Interviewer: A phenylalanine in a loop of the target, a bacterial SnoaL-like domain-containing protein, sits among the hydrophobic side chains that this nanobody faces.

The target sequence is: MTDLNTIAQNYITAWNEGDADRRQALLEATFTEDVSYRDPIMQGDGHDGVAALIDGVQQRFAGFRFSLKGKPDGFADTIRFSWNLGPEGTESVIEGTDIGVIENGRLKSVTGFLDKVPAQ

The starting nanobody is: EVQLVESGGGLVQPGGSLTLSCAASGFTLRAFFMAWYRQAPGKKRELVAGILNSGSLYYDDSVKGRFTISRDNAKNSVYLQMNSLRAEDTAVYYCARLLYEGGFDFFFVWGQGTLVTVSS

The two are predicted to dock like this:
């Protein structure tokens, strides 16, 4: 079995990668070809769909970086992990938790939730 | 109406100093993530410095030790003190606030920008 920490860290690394060629390689290693991504804000399918989502988030939140919050856990083919988003080295501005389904060591689906949003 | 108005830009020689000001109206600064971004010609907008509602500070590595972000809650203003300026600091500088509206919508509110030119 692929280590849950490795899957979660590879996911975070892909979301932080700004170079299109390096990101494509990370997407191929981290997600199945038919991956489905959904959260309350956006959705995308396949490597191209996820790449577009990552690019959009990087543009909207220029200078922000993702990092893991705590340790991933899971059971069977399901992984749960939490993340921070904010300027590197500061406390988080946004936090979320993702639920993934693993197929042969890669994420086949990801459903995201937001845990912390900026004050109004 | 929420507004951010930048001032203090200008032409300065390398090694010089400038203070940028951002006057906020329509909201209380202390409650929000506030930042300075800059955009040089032909380049993407980049995060320069940020101040979180907690008071935590962020600086891009390229400006650490030279720039200082600060907030004056009585004047509802954010400042960027820029020392030891270099040619590569030439850019339009934008004051920004991260806004969260219900329904999971995030976007930055931007000022009009103030031009800083560092040239011999």
């Amino acid at each position: 079995m692929t280590d849950l920490n490795t899957i979660a860290q590879n996911y975070i690394t892909a979301w932080n990668e700004g170079d299109a060629d390096r990101r494509q390689a990370l997407l191929e290693a981290t997600f199945t070809e038919d991956v489905s991504y959904r959260d309350p804000i956006m959705q995308g399918d396949g490597h191209d769909g996820v790449a577009a989502l990552i690019d959009g988030v990087q543009q909207r939140f220029a200078g922000f970086r993702f990092s893991l919050k705590g340790k991933p856990d899971g059971f069977a083919d399901t992984i749960r992990f939490s993340w921070n988003l904010g300027p590197e080295g500061t406390e988080s501005v946004i936090e979320g938790t993702d639920i993934g389904v693993i197929e042969n060591g890669r994420l086949k689906s990801v459903t995201g939730f937001l845990d912390k949003v900026p004050a109004q | 109406e929420v507004q951010l108005v930048e001032s203090g830009g200008g032409l300065v020689q390398p090694g010089g100093s400038l203070t940028l000001s951002c006057a906020a109206s329509g909201f209380t600064l202390r409650a929000f993530f506030m930042a300075w971004y800059r955009q040089a010609p032909g380049k993407k907008r980049e995060l320069v410095a940020g101040i979180l509602n907690s008071g935590s500070l962020y600086y891009d590595d390229s400006v650490k030790g030279r720039f200082t972000i600060s907030r004056d809650n009585a004047k509802n203003s954010v400042y960027l003190q820029m020392n030891s300026l270099r040619a590569e600091d030439t850019a339009v500088y934008y004051c920004a606030r991260l806004l969260y509206e219900g329904g999971f919508d995030f976007f930055f509110v931007w000022g009009q920008g103030t031009l800083v030119t560092v040239s011999s």

That phenylalanine is target F61. How does the binder meet it?

Designer: Through L98, F106 and F108 of CDR3, while CDR2 lies against target P87, T90 and E91. All structures and binding effects here are computed, and none is measured. Numbering is sequential along each chain, with no antibody scheme.

Interviewer: The starting design is the current lead. What does Y58R in CDR2 do?

Designer: It makes a far poorer predicted binder. The tyrosine rests against target P87 and T90. Arginine keeps P87 and adds a salt bridge and a backbone hydrogen bond with target E88, but both it and binder L52 lose T90. The new polar contacts apparently cannot replace the ring's packing.

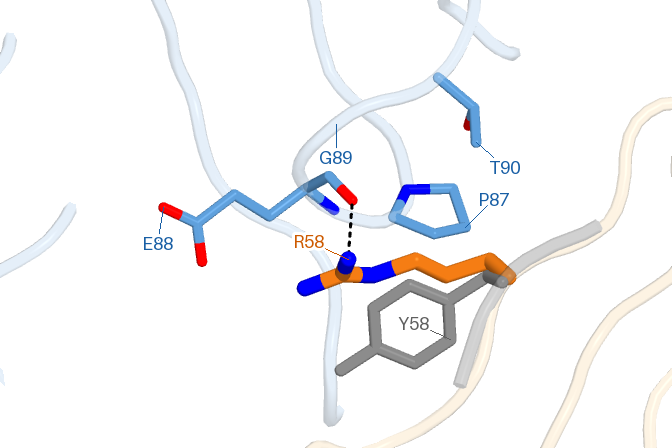
Y58R beside target P87, E88, G89 and T90, with the old side chain gray, the new one orange and target residues blue. Here and below, any dashes link polar atoms that lie close in one sampled model; a bond that most other predictions lack is treated as absent in the text.

Interviewer: What about L52N in CDR2 with F106K in CDR3?

Designer: That candidate ranks far worse. Asparagine trades packing against target T90 and E91 for a hydrogen bond to the E91 backbone. Lysine finds no lasting partner, whereas phenylalanine covers target I41, F61, I94, L114, V117 and P118. Both mutations remove hydrophobic contact, and their costs cannot be separated.

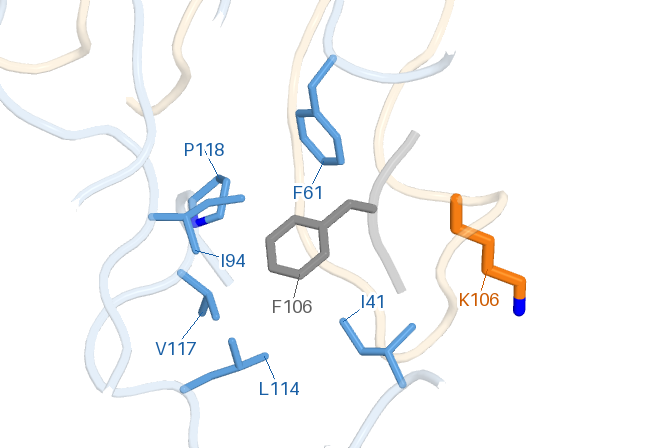
F106K with target I41, F61, I94, L114, V117 and P118.

Interviewer: And F106I with F108R, both in CDR3?

Designer: The pair is predicted to impair binding severely. It removes two rings that meet target F61 and introduces a charge. The complex cannot be modelled reliably, so the new contacts are unknown.

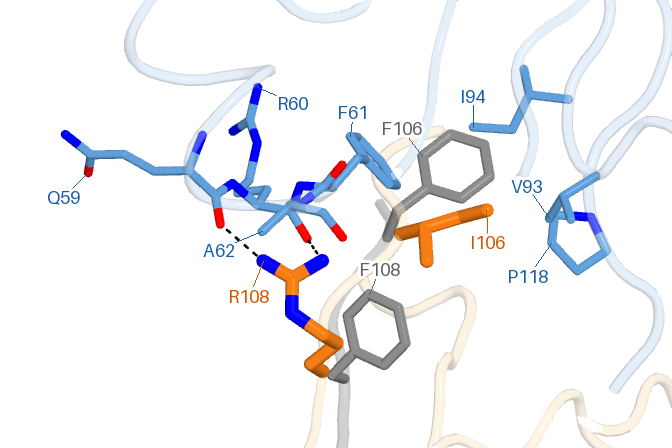
F106I and F108R with target Q59, R60, F61, A62, V93, I94 and P118.

Interviewer: How does Y58R fare alongside F106W?

Designer: It scores far below the current lead, with no dependable binding geometry. Y58R alone already carries a large penalty, so this says little about whether tryptophan fits the patch around target F61.

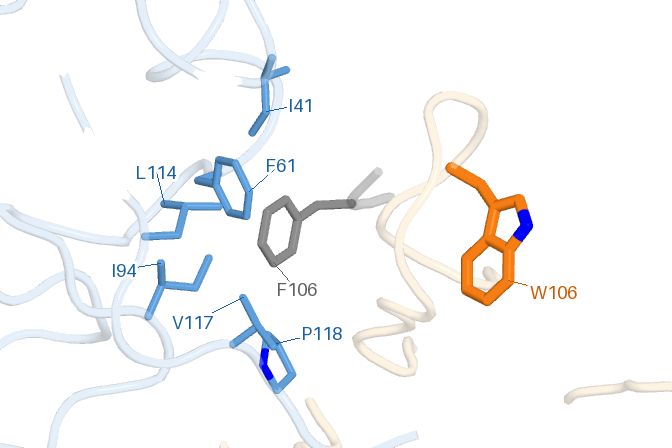
F106W laid onto the earlier design's pose, with target I41, F61, I94, L114, V117 and P118.

Interviewer: What happens with S54Y in CDR2?

Designer: It is predicted to destabilize the complex. Serine hydrogen-bonds to target E91, while tyrosine only leans against it, and binder F106 loses target I41 and L114. A bulky ring seems a poor exchange for a compact polar contact.

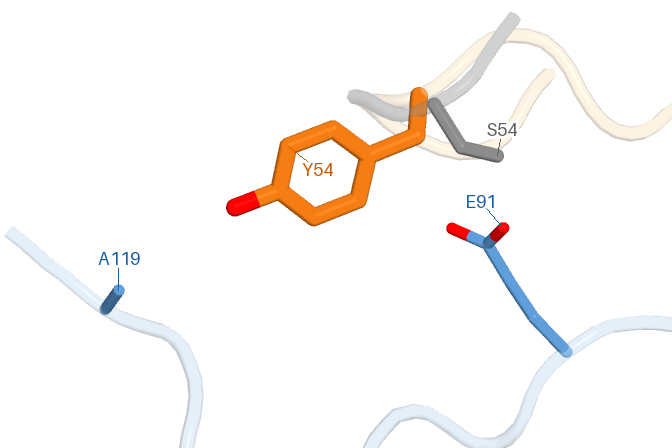
S54Y with target E91 and A119.

Interviewer: In CDR1, what do F32Y and F33Q do together?

Designer: They rank far worse. Position 32 leaves target Q120 and only grazes A119, while position 33 exchanges target F64 and P87 for V93. Binder Y37 also loses its packing against target A62. Losing the ring at 33 may loosen this region, but neither mutation is isolated.

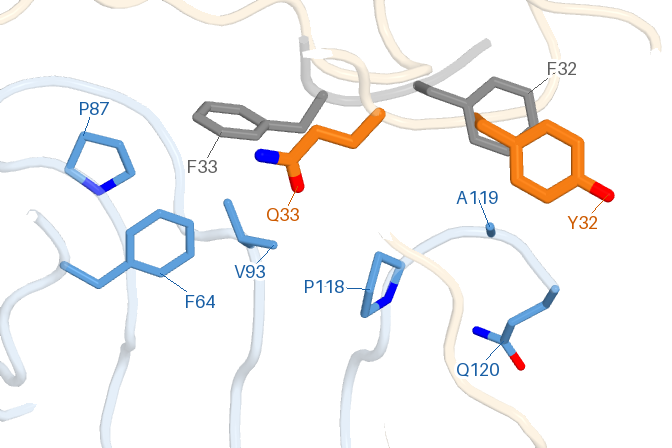
F33Q and F32Y with target F64, P87, V93, P118, A119 and Q120.

Interviewer: Back in CDR2, what about S54G?

Designer: It scores about level with the current lead and is not kept. Glycine hydrogen-bonds to target E91 through its backbone, and binder S56 gains contact there too. The serine hydroxyl looks dispensable when the backbone can stand in.

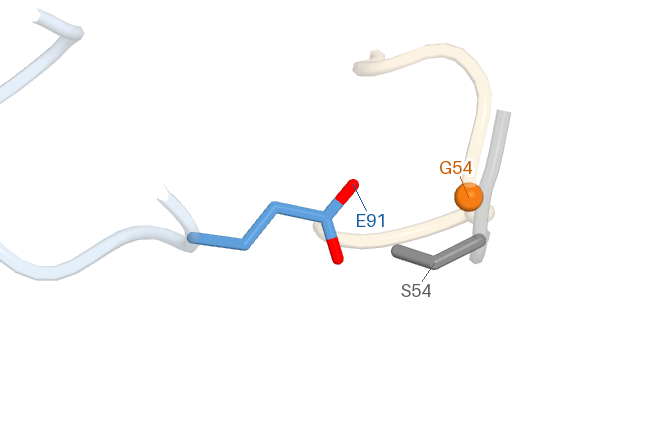
S54G beside target E91.

Interviewer: And S54L at the same position?

Designer: That is a poorer predicted binder. Like tyrosine, leucine touches target E91 without a hydrogen bond. I infer that this acidic spot favors a small residue that lets the bond form.

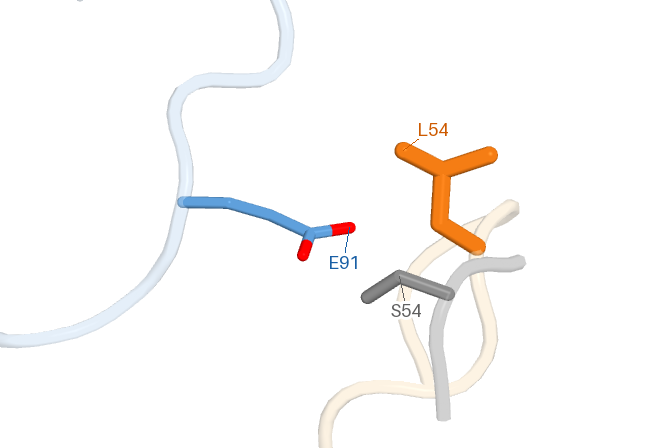
S54L beside target E91.

Interviewer: What comes of E101P with G102V in CDR3?

Designer: They are predicted to destabilize the complex greatly. Both original residues only skim target Q120, as valine still does, while proline has no persistent contact. Such small differences do not explain the result. Both mutations restrict the backbone, so loop shape may matter.

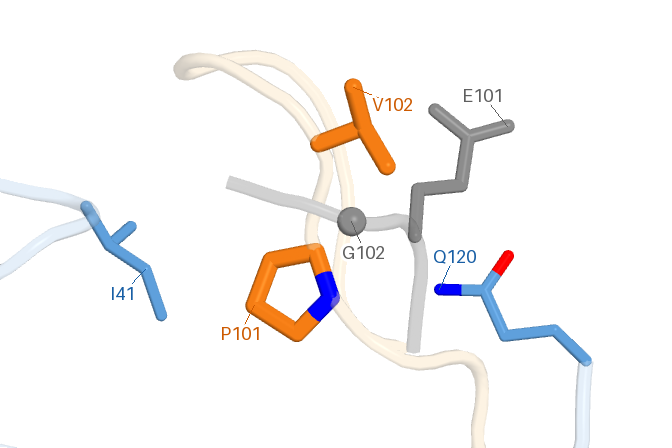
E101P and G102V with target I41 and Q120, the old binder laid onto the new pose.

Interviewer: What does F106D do by itself?

Designer: Predicted binding is about unchanged, and the current lead stays. Aspartate gives up all the ring's contacts, but binder L98 shifts from target F61 to F64 and V93, and binder Y100 reaches target I41. That repacking may compensate. It also means that losing F106 cannot by itself explain the earlier paired mutations.

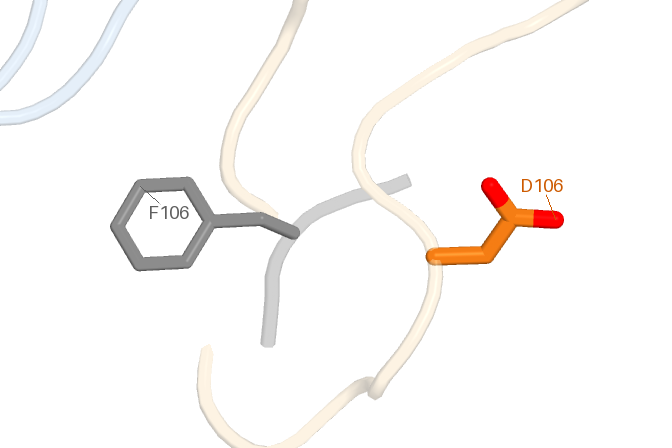
F106D, with the old binder laid onto the new pose and no target residue near enough to draw.

Interviewer: How about S54T combined with Y58R?

Designer: This candidate scores far below the current lead. Threonine preserves the hydrogen bond to target E91, while arginine bonds to the target E88 backbone and T90 packing is again lost. Given its effect alone, Y58R is the likely cause.

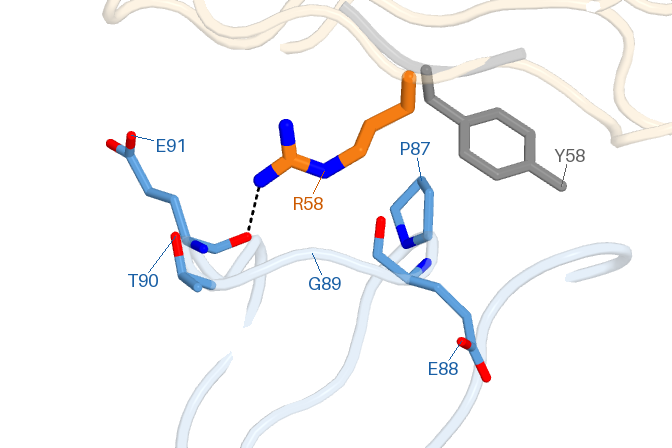
Y58R with target P87, E88, G89, T90 and E91.

Interviewer: And Y100L with F104Y in CDR3?

Designer: The pair is predicted to improve binding, and this candidate becomes the current lead. Tyrosine at 100 lies against target V117, P118 and Q120, whereas leucine just brushes P118. At 104, tyrosine retains target P40, I41 and L114 and adds V117. Binder L52 gains target P87 and binder L98 gains target F64, though some other contacts go. The loop may settle better on this hydrophobic surface, but neither mutation can take the credit alone.

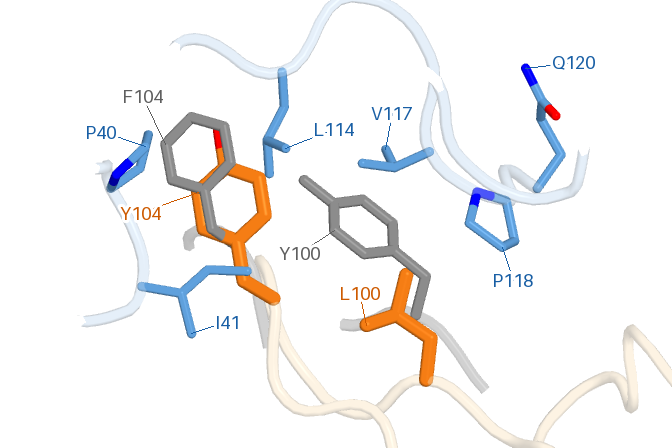
F104Y and Y100L with target P40, I41, L114, V117, P118 and Q120.

Interviewer: With those carried forward, what does G103L in the same loop do?

Designer: It ranks about the same and is left out. Glycine has no stable contact, and leucine hardly reaches target V117, so the added side chain probably buries little surface.

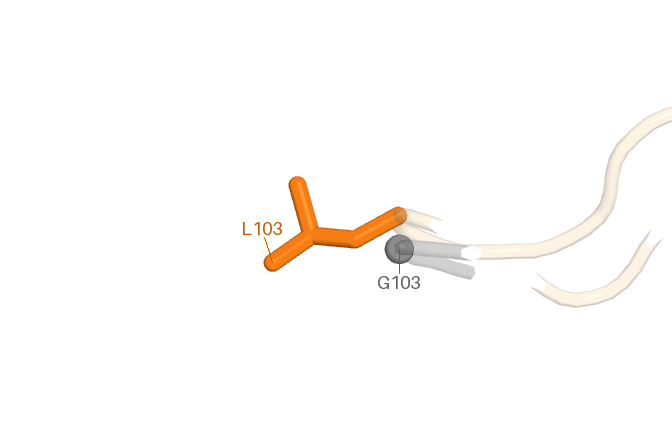
G103L, with no target residue near enough to draw.

Interviewer: What about R30Y in CDR1?

Designer: Predicted binding holds level, so arginine stays. Tyrosine turns a glancing contact with target Q120 into fuller packing, and binder F32 gains target V93. However, binder L52 loses target P87 and T90, so the changes may cancel.

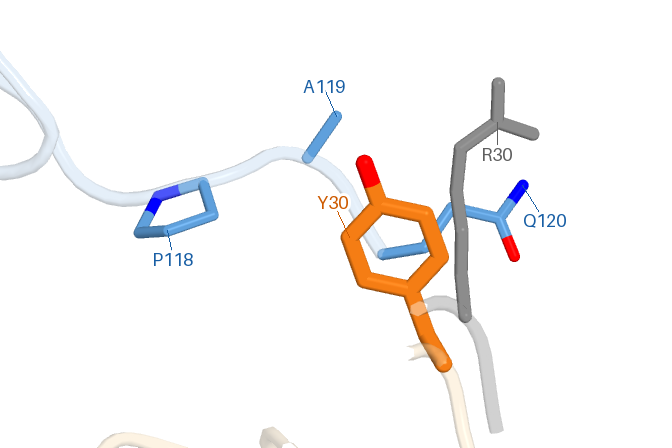
R30Y with target P118, A119 and Q120.

Interviewer: And nearby, F32L?

Designer: It is an equally good predicted binder, more or less, and is not adopted. Leucine meets target P118 just as phenylalanine does in the current lead. An aliphatic side chain seems sufficient for that contact.

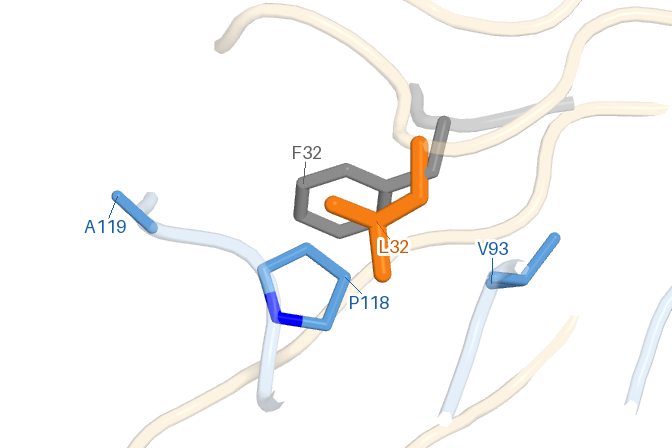
F32L with target V93, P118 and A119.

Interviewer: How do F106K and F108Q fare together in CDR3?

Designer: They rank far worse. In the current lead both rings contact target R60 and F61, and binder F106 also covers target I94, V117 and P118. The candidate has no trustworthy placement. Making both positions polar may strip away too much hydrophobic surface.

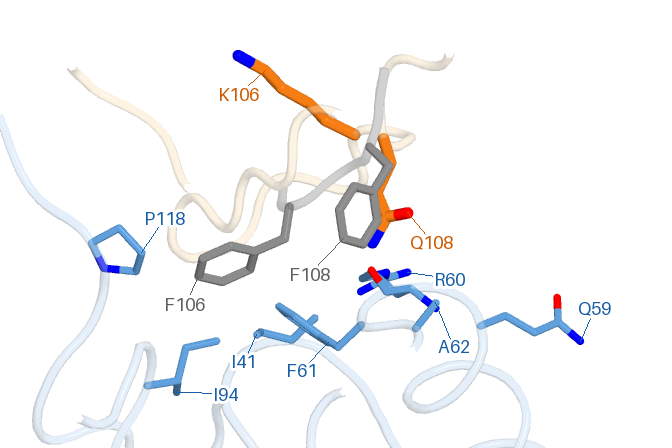
F106K and F108Q laid onto the earlier design's pose, with target I41, Q59, R60, F61, A62, I94 and P118.

Interviewer: What does F108I do alone?

Designer: It scores above the current lead and replaces it. The ring's packing against target R60 and F61 gives way to light contact with Q59, R60 and A62. Meanwhile binder F32 gains target F61 and V93, and binder L52 trades target T90 for V93. A smaller hydrophobic side chain may let the other loops seat more closely, so the benefit could arise away from the mutation.

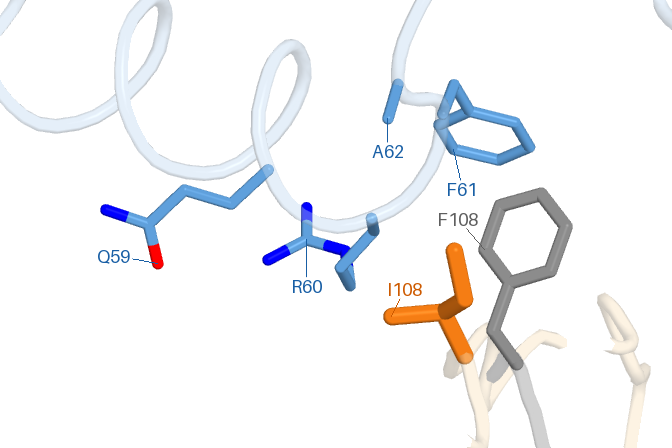
F108I with target Q59, R60, F61 and A62.

Interviewer: On that background, what about L99Y with G103L in CDR3?

Designer: They are predicted to impair binding sharply. Neither original residue holds a contact with the target, and the new arrangement is uncertain, so contacts offer no explanation. G103L is neutral in the previous lead, which casts suspicion on L99Y or the combination.

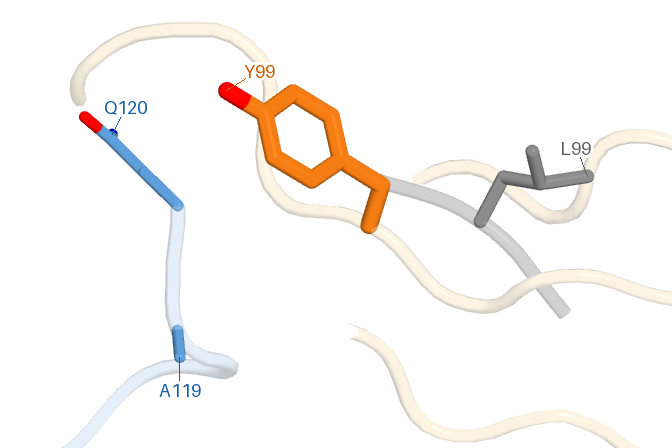
L99Y with target A119 and Q120.

Interviewer: And F32Y in CDR1 with Y58W in CDR2?

Designer: That is a far poorer predicted binder, with no reliable model of its contacts. In the current lead, binder F32 nestles among target F61, F64, V93 and P118, and binder Y58 lies along target P87, E88 and T90. An added hydroxyl or a larger ring could disturb these fits, but the pair does not show which.

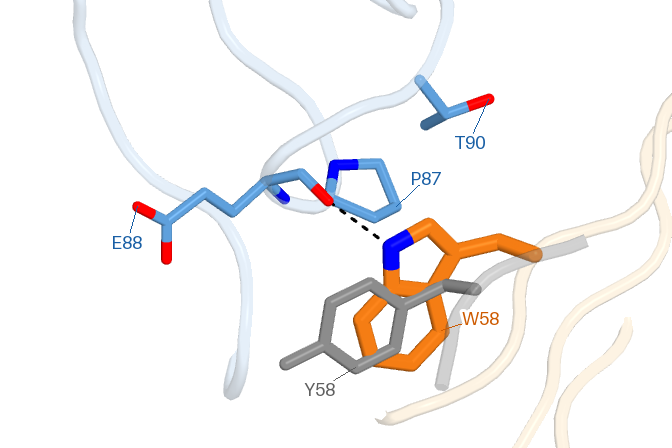
Y58W with target P87, E88 and T90.

Interviewer: Which design is best overall?

Designer: The one carrying Y100L, F104Y and F108I. It ranks far better than the start, and its interface is predicted with confidence.

Its sequence is: EVQLVESGGGLVQPGGSLTLSCAASGFTLRAFFMAWYRQAPGKKRELVAGILNSGSLYYDDSVKGRFTISRDNAKNSVYLQMNSLRAEDTAVYYCARLLLEGGYDFFIVWGQGTLVTVSS

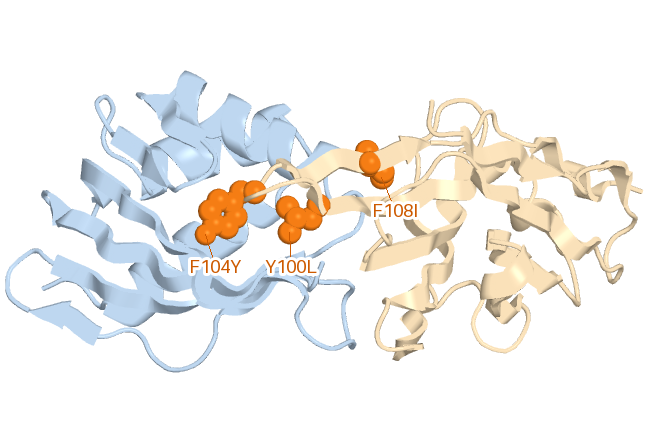
The whole final complex, with the target pale blue, the binder pale orange and side chains that differ from the start as orange spheres.

Interviewer: So what does this target want from a binder?

Designer: The predictions favor hydrophobic cover around target F61 and F64, supplied by binder F32, F33, L98 and F106. Alongside that, they favor binder L100 paired with Y104, whose ring covers target P40, I41, L114 and V117, and isoleucine over phenylalanine at binder position 108. In CDR2 they favor tyrosine at 58, against target P87 and T90, and a small residue at 54 that can hydrogen-bond to target E91. Binder Y37 adds a framework hydrogen bond to the target A62 backbone, though no mutation tests it.

On the binder, they disfavor arginine at 58 despite its salt bridge, bulky residues at 54, and proline and valine together at 101 and 102. F106 can give way to aspartate in the starting design, but replacing both 106 and 108, with a polar residue at 108, is predicted to be very costly.